The target is small ribosomal subunit protein bS20: MANHKSAKKMIKVIAKRTLINKMRKSKTRTAIRNLVDIIKSGDKENVVLAFRNAESNLHKCVNKGVIHRNTAARKISRLNAKVKALMTA

The starting binder is an antibody Fv: VH: QVQLVQSGAEVKKPGASVKVSCKASGYTFTFVSIHWVRQAPGQGLEWMGYINLEFGNTKYHQNFKDRVTMTRDTSISTAYMELSRLRSDDTAVYYCARAGPEGLSETALAYWGQGTTVTVSS VL: DIVMSQSPSSLSASVGDRVTITCKSSQSLYSSYWNKNLLAWYQQKPGKSPKLLIYWASNLESGVPDRFSGSGSGTDFTLTISSLQPEDFATYYCQQSLNLPTFGQGTKLEIK

Predicted starting complex, target first:
């Protein structure tokens, strides 16, 4: 009975956490897609802000354990290289 | 050593089109752009646009956007500039150019092709 | 477009002279991404492609003699040749790469 009430509360906590992490993944995918679109359009004016937004979302996913630190570092490094290529003459 | 080798001189009549090629060698950059710059006889340098070799996206100067098309073939490291509806004032030397080395002159045009003379006359 | 204005349009000078060419832009050329002023100088001799001399306003391109120097920031830039040599008679262009690249109209340096 204490285990039943505690188990039901734990199920609600896990479900909320799962939804939040799903939303973090989705927000991160959207930020990366937006950045890639800005790079492809050659928009130097907005690209740095879009990169910082994608980077911030990736770091949040790492901090919440949604993705591994090394995975995020590789993605950030590749995205930064693409931004630099746009900003290069 | 980076080299940009352009196609040979062209003589065209008004209303025709010209397609100039620029073959790049000596590097393996994945995100390099090729810029096109022209120079009419006795005149200054006029930037026409660029194409990014990796993504194929382009930016054209307003003066050319309705008549210029820039393309690339990544399999042979070659960029192309096509100018249509030629006029006599399109007579110029056409250059391709690209950025210098990373950490150095990467925001400036350090490497230039030899130029392609296009003469438009009736 | 960022307008680039060079001064003078032409000048005559003798070997050994100190020469100064100026370039003014219609807006600041400072880039926070690069932490540099995105101003380059080119030399062009008749029948030849332009040759990069200076990038980031003051950085000398590899292989360029140190009698060439660049200075300035924001909207006002200067190319200086400290002691002219015979091979320095050419046309000089400034160019910005902060936005869609634009060139100055050129400065023709002739032998006096």
């Amino acid at each position: 009975m204490a285990n039943h009430k505690s188990a039901k509360k734990m199920i609600k906590v896990i479900a909320k956490r799962t939804l939040i992490n799903k939303m973090r993944k989705s927000k991160t995918r959207t930020a990366i897609r937006n950045l890639v679109d800005i790079i492809k359009s050659g928009d130097k004016e907005n690209v740095v802000l879009a990169f910082r937004n994608a980077e911030s979302n990736l770091h949040k996913c790492v901090n919440k354990g949604v993705i591994h630190r090394n995975t995020a570092a590789r993605k950030i490094s590749r995205l930064n290289a693409k931004v630099k290529a746009l900003m290069t003459a | 050593q980076v080299q940009l080798v352009q196609s040979g001189a062209e003589v065209k009549k008004p209303g025709a089109s010209v397609k100039v090629s620029c073959k790049a060698s000596g590097y393996t950059f994945t995100f390099v752009s090729i810029h096109w710059v022209r120079q009419a006889p006795g005149q200054g340098l006029e930037w026409m646009g660029y194409i990014n070799l990796e993504f194929g996206n382009t930016k054209y100067h307003q003066n050319f956007k309705d008549r210029v098309t820039m393309t690339r073939d990544t399999s042979i490291s070659t960029a192309y500039m096509e100018l249509s509806r030629l006029r006599s004032d399109d007579t110029a030397v056409y250059y391709c150019a690209r950025a210098g080395p990373e950490g150095l002159s990467e925001t400036a045009l350090a490497y230039w092709g030899q130029g392609t003379t296009v003469t438009v006359s009736s | 477009d960022i307008v680039m204005s060079q001064s003078p349009s032409s000048l005559s000078a003798s070997v050994g002279d100190r020469v100064t060419i100026t370039c003014k832009s219609s807006q600041s050329l400072y880039s926070s991404y690069w932490n540099k002023n995105l101003l380059a100088w080119y030399q062009q001799k008749p029948g030849k492609s332009p040759k990069l001399l200076i990038y980031w306003a003051s950085n000398l391109e590899s292989g360029v003699p140190d009698r060439f120097s660049g200075s300035g920031s924001g909207t006002d830039f200067t190319l200086t040749i400290s002691s002219l040599q015979p091979e320095d008679f050419a046309t000089y262009y400034c160019q910005q790469s902060l936005n869609l690249p634009t060139f100055g109209q050129g400065t023709k340096l002739e032998i006096k």

The site is largely helical, taking in the target's Val36 to Val48 and its C-terminal stretch from Ala81 to Ala89. Heavy- and light-chain residues are prefixed H: and L:, target residues have no prefix, and numbering is sequential along each chain. All structures and outcomes here are computed, by modelling each complex and assessing its interface, and none is measured. Each mutant is made from, and compared with, the best design so far, called the incumbent.

Mutant 1 has arginine in place of H:Tyr50, which grazes Gly42 and Leu86, and phenylalanine in place of L:Trp34, which rests against Lys84, Met87 and Thr88. The predicted effect is negative. No reliable pose emerges; the smaller ring in CDR-L1 may cover less surface, or the new charge in CDR-H2 may fit badly.

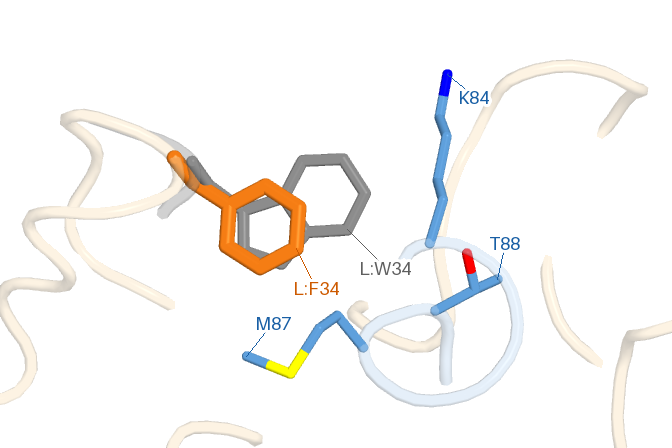
Phenylalanine in place of L:Trp34 beside Lys84, Met87 and Thr88, with the old side chain gray, the new one orange and target residues blue. Here and below, any dashes link polar atoms that lie close in one sampled model; the discussion ignores those that don't recur across predictions.

Mutant 2 puts glycine in place of H:Ala108, a CDR-H3 residue without persistent target contact, and isoleucine in place of L:Tyr33, which lies on Val48 and Met87. It is a poorer predicted binder, and its placement is uncertain. Isoleucine may cover that hydrophobic patch less well than a ring, and glycine may loosen its loop.

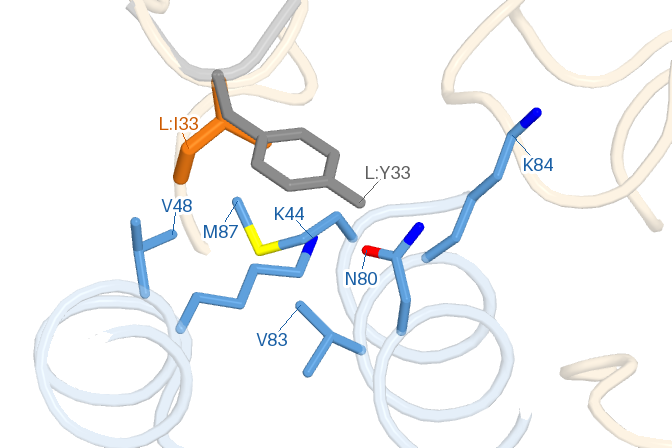
Isoleucine in place of L:Tyr33, near Val48 and Met87.

Mutant 3 carries isoleucine in place of H:Tyr50, at the fringe of Gly42 and Leu86, and glutamate in place of H:Lys59, which contacts Ser41. These CDR-H2 mutations have a negative predicted effect. Without a dependable model, the lost ring and the reversed charge are both possible causes.

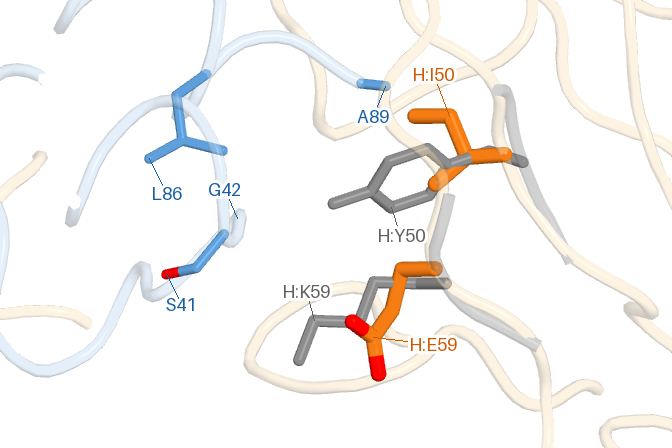
Glutamate in place of H:Lys59 and isoleucine in place of H:Tyr50, with Ser41, Gly42 and Leu86.

In mutant 4, tyrosine stands in place of both H:Phe31, which meets Ala81 from CDR-H1, and L:Leu98, which brushes Lys44 from CDR-L3. This is a better predicted binder and becomes the incumbent. H:Tyr31 keeps the Ala81 contact, L:Tyr98 lies against Glu45, and L:Gln27 gains a hydrogen bond to Glu45. The added light-chain contacts may explain the gain, although neither mutation is tested alone.

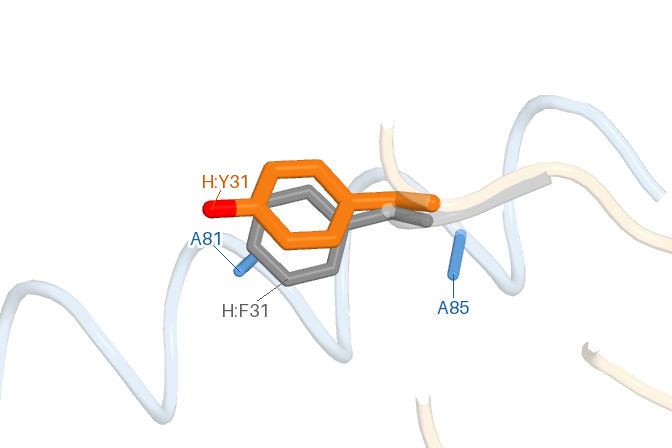
Tyrosine in place of H:Phe31, beside Ala81 and Ala85.

Mutant 5 has aspartate in place of H:Tyr31, which touches Ala81, and tyrosine in place of H:Asn52, which just reaches Ala85 from CDR-H2. The predicted effect is strongly negative. The complex is not modelled with confidence, so no contacts explain the loss.

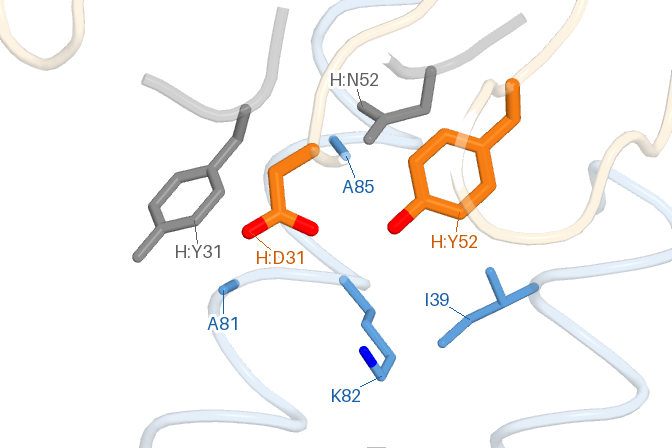
Aspartate in place of H:Tyr31 and tyrosine in place of H:Asn52, with Ile39, Ala81, Lys82 and Ala85.

Mutant 6 puts phenylalanine in place of L:Tyr33, over Val48 and Met87, and tyrosine in place of L:Trp34, over Met87 and Thr88. A much poorer predicted binder results, with no settled pose. Aromatic character alone seems insufficient here; the original hydroxyl, the larger indole or both may matter.

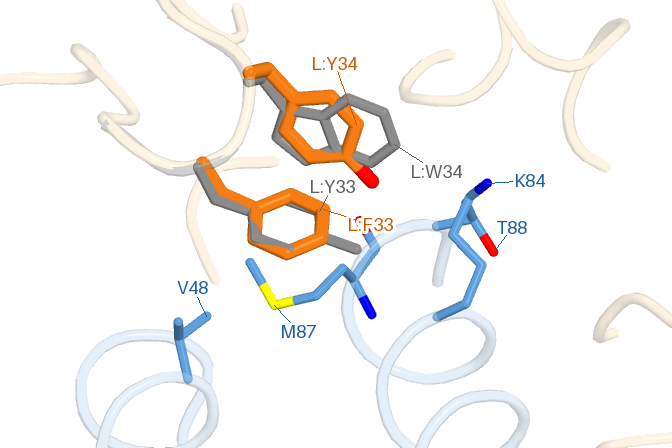
Phenylalanine in place of L:Tyr33 and tyrosine in place of L:Trp34, with Val48, Met87 and Thr88.

Mutant 7 combines alanine in place of H:Tyr31, next to Ala81, with tyrosine in place of H:His35, which sits against the terminal Ala89. The predicted effect is large and negative, and the binding mode is unresolved. Tyrosine may crowd the end of the target, though the alanine could also contribute.

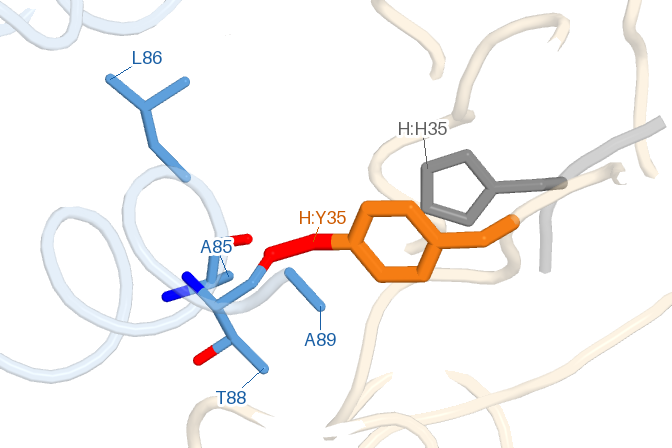
Tyrosine in place of H:His35, near Leu86 and Ala89.

Mutant 8 introduces tyrosine in place of both H:Phe55, which covers Ala81, Lys82 and Ala85, and L:Ser97, whose backbone hydrogen-bonds to Lys44. It is a far poorer predicted binder. No trustworthy contacts are available, but added bulk in either loop might disturb the fit.

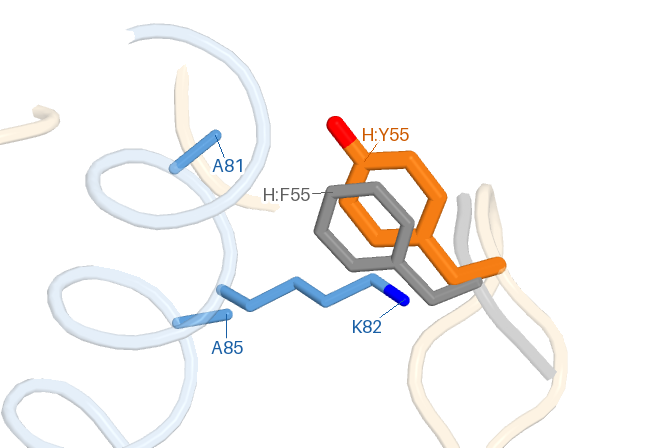
Tyrosine in place of H:Phe55, beside Ala81, Lys82 and Ala85.

Mutant 9 has valine in place of H:Ser33, which contacts Ala89, and tyrosine in place of H:Asn52, which skims Ala85. The predicted effect is positive, and both mutations join the incumbent. H:Val33 stays on Ala89, while H:Tyr52 spans Ile39, Ala85 and Leu86 and hydrogen-bonds to the Lys82 backbone. Lys82 also gains a salt bridge with H:Glu54 and contact with H:Tyr31. H:Phe55 trades Ala81 and Ala85 for Val36, and H:Lys59 no longer rests on Ser41. A ring bridging both helices plausibly helps, but the same tyrosine appears in mutant 5, so its value seems to depend on its neighbours.

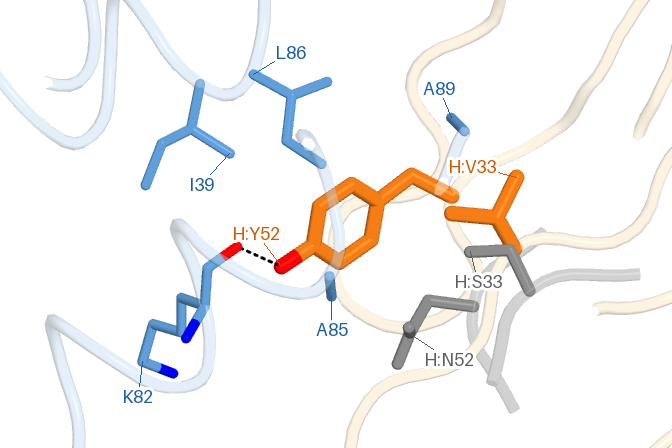
Tyrosine in place of H:Asn52 and valine in place of H:Ser33, with Ile39, Lys82, Ala85, Leu86 and Ala89.

Mutant 10 carries aspartate in place of H:Tyr31, now against Ala81 and Lys82, and arginine in place of L:Lys36, which has no lasting target contact. The predicted effect is about neutral, and the incumbent stays. H:Asp31 keeps both contacts and adds a salt bridge to Lys82, perhaps offsetting the lost ring, while L:Arg36 remains unengaged.

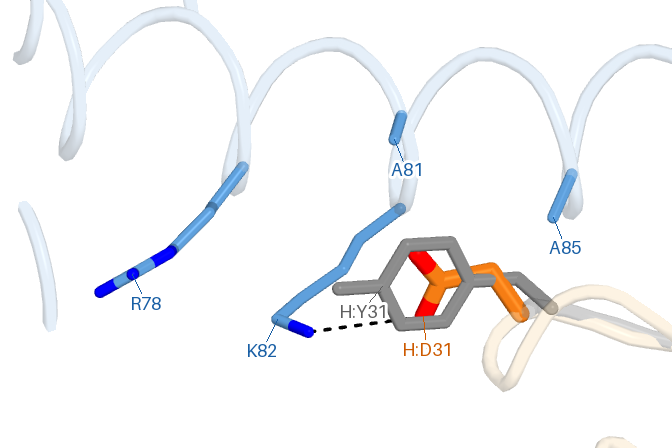
Aspartate in place of H:Tyr31, near Arg78, Ala81 and Lys82.

Mutant 11 alters CDR-H3, with valine in place of H:Glu106, a salt-bridge partner of Lys84, and glutamate in place of H:Thr107, which lightly touches Thr88. The pair makes a much poorer predicted binder that cannot be placed reliably. Loss of the charge pair is a likely cause, and an acid one position along apparently cannot substitute.

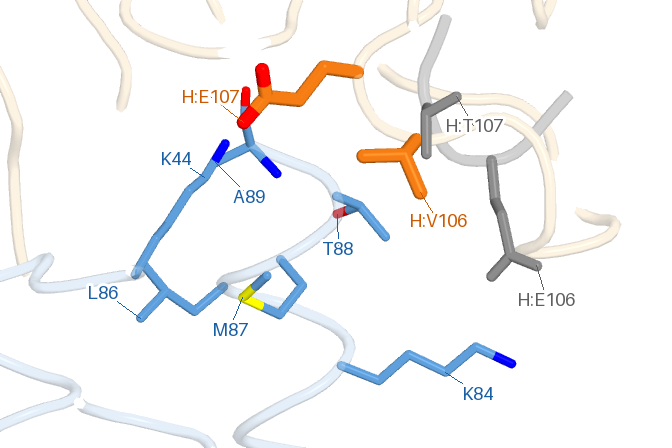
Valine in place of H:Glu106 and glutamate in place of H:Thr107, with Lys84 and Thr88.

Mutant 12 puts aspartate in place of H:Tyr31, which lies on Ala81 and Lys82, and proline in place of H:Leu53, which makes no consistent target contact. It is a better predicted binder and takes over as incumbent. H:Asp31 only grazes Ala85, and H:Pro53 stays off the target. H:Glu106 gains contact with Thr88, while H:Tyr52 loses Leu86 and its hydrogen bond to Lys82. These contacts do not readily explain the gain. Comparison with mutant 10 suggests a role for proline, perhaps in stiffening CDR-H2.

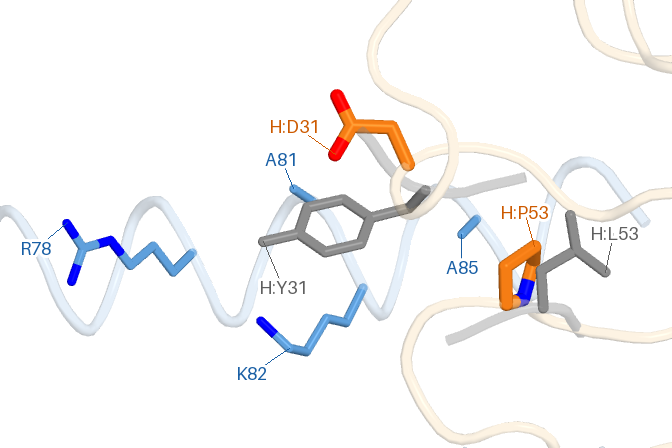
Aspartate in place of H:Tyr31 and proline in place of H:Leu53, with Ala81, Lys82 and Ala85.

Mutant 13 has tryptophan in place of H:His35, beside Ala89, and glutamine in place of H:Phe55, now nestled among Val36, Ile39, Lys40 and Lys82. The predicted effect is strongly negative, leaving no credible pose. Tryptophan may be too large for its position, and polar glutamine is probably ill suited to Val36 and Ile39.

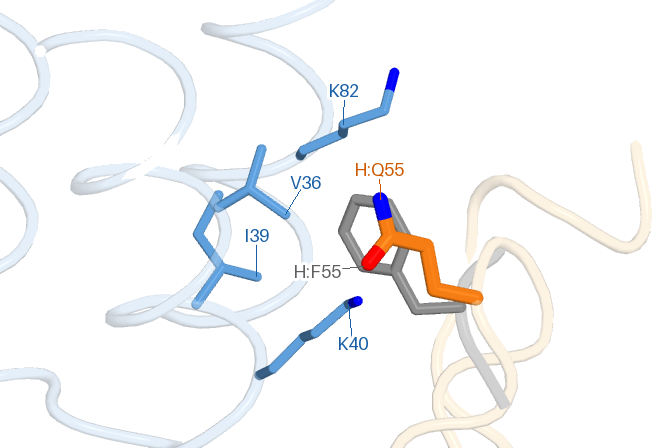
Glutamine in place of H:Phe55, among Val36, Ile39, Lys40 and Lys82.

Mutant 14 carries leucine in place of H:Glu106, which pairs with Lys84 and touches Thr88, and tyrosine in place of L:Trp34, which covers Lys84, Met87 and Thr88 and hydrogen-bonds to the Met87 backbone. This is a far poorer predicted binder. Its contacts are uncertain, but leucine cannot form the salt bridge, and tyrosine may not reproduce the indole's fit.

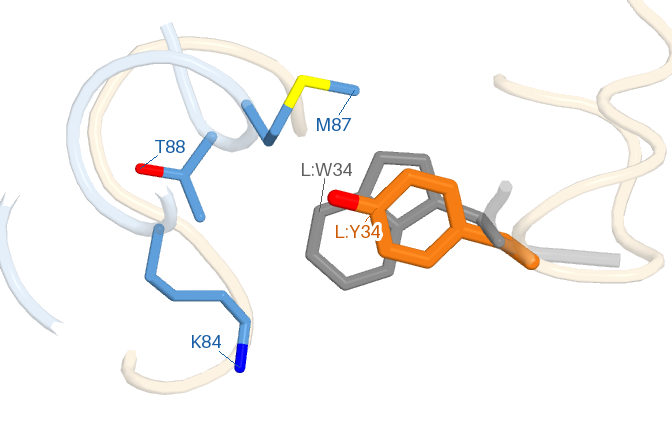
Tyrosine in place of L:Trp34, beside Lys84, Met87 and Thr88.

Mutant 15 pairs valine in place of H:Tyr50, now against Ala89, with aspartate in place of H:Asn57, which contacts Lys40 and hydrogen-bonds to its backbone. Together they have a large negative predicted effect, and no clear pose is found. Valine may fall short of Ala89, and aspartate lacks the amide with which asparagine can donate a hydrogen bond.

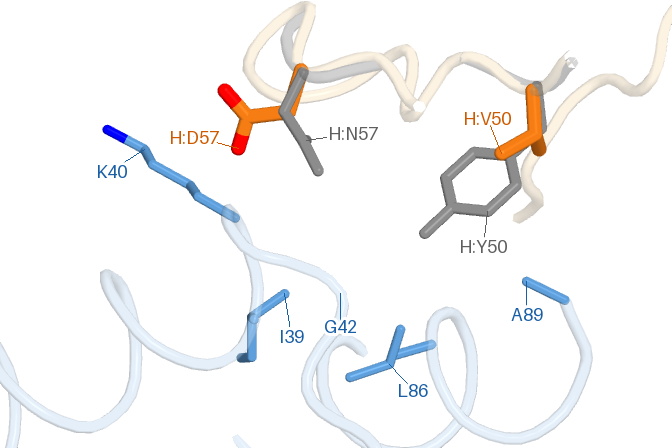
Aspartate in place of H:Asn57 and valine in place of H:Tyr50, with Lys40 and Ala89.

Mutant 16 has glutamate in place of H:Asn57, the partner of the Lys40 backbone, and leucine in place of H:Glu106, which engages Lys84 and Thr88. It is a much poorer predicted binder, of uncertain orientation. Each mutation plausibly removes a polar anchor.

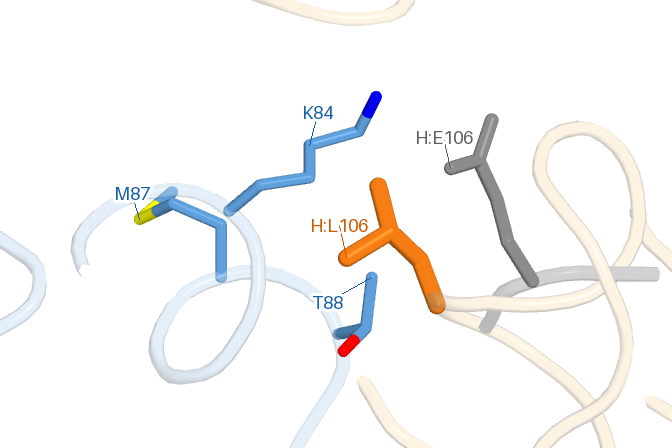
Leucine in place of H:Glu106, near Lys84, Met87 and Thr88.

Mutant 17 puts glutamate in place of H:Asn57, at Lys40, and tryptophan in place of H:Glu106, at Lys84 and Thr88. The predicted effect is strongly negative, with no dependable complex. A large ring seems no substitute for the acid, although every replacement of H:Glu106 comes with a second mutation that may share the blame.

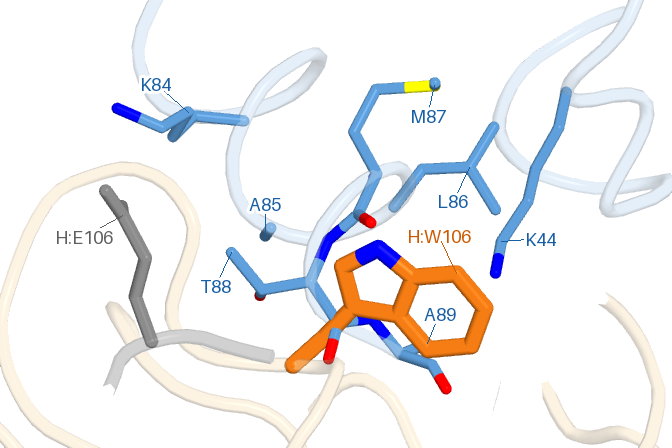
Tryptophan in place of H:Glu106, near Lys44, Lys84 and Thr88.

The best design overall is mutant 12: VH: QVQLVQSGAEVKKPGASVKVSCKASGYTFTDVVIHWVRQAPGQGLEWMGYIYPEFGNTKYHQNFKDRVTMTRDTSISTAYMELSRLRSDDTAVYYCARAGPEGLSETALAYWGQGTTVTVSS VL: DIVMSQSPSSLSASVGDRVTITCKSSQSLYSSYWNKNLLAWYQQKPGKSPKLLIYWASNLESGVPDRFSGSGSGTDFTLTISSLQPEDFATYYCQQSYNLPTFGQGTKLEIK

It differs from the start by H:Asp31, H:Val33, H:Tyr52, H:Pro53 and L:Tyr98. It is a far better predicted binder than the starting design, and its interface is modelled with moderate confidence.

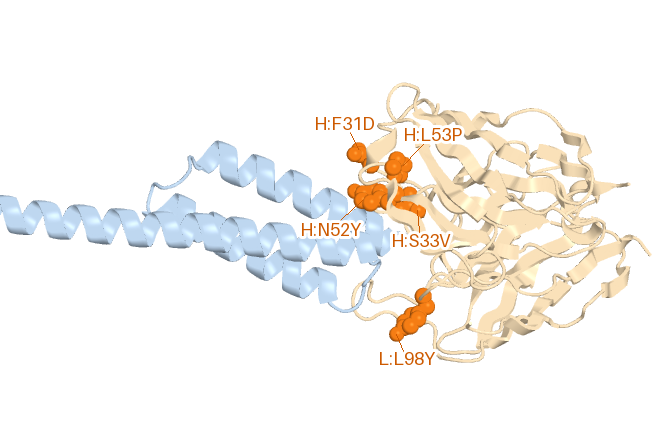
The whole final complex, with the target pale blue, the binder pale orange and side chains that differ from the start as orange spheres.

The predictions favor aromatic rings on this target's hydrophobic patches: H:Tyr52 and H:Phe55 across Val36, Ile39 and Ala85, and L:Tyr33 and L:Trp34 across Val48, Met87 and Thr88. They favor acids opposite the C-terminal lysines, with H:Glu54 at Lys82 and both H:Glu102 and H:Glu106 at Lys84. Hydrogen-bond donors at H:Asn57, H:Lys59 and L:Trp34 meet the backbone of Lys40, Ser41 and Met87, respectively. H:Val33, H:His35 and H:Tyr50 surround Ala89, while H:Pro53 may help indirectly through loop shape.

Because the mutations come in pairs, the changes to avoid are inferred. The predictions disfavor hydrophobic residues in place of H:Glu106, acids in place of H:Asn57 or H:Lys59, larger rings in place of H:His35, smaller rings in place of L:Trp34, more polar side chains in place of H:Phe55, and loss of the tyrosine at H:Tyr50 or L:Tyr33.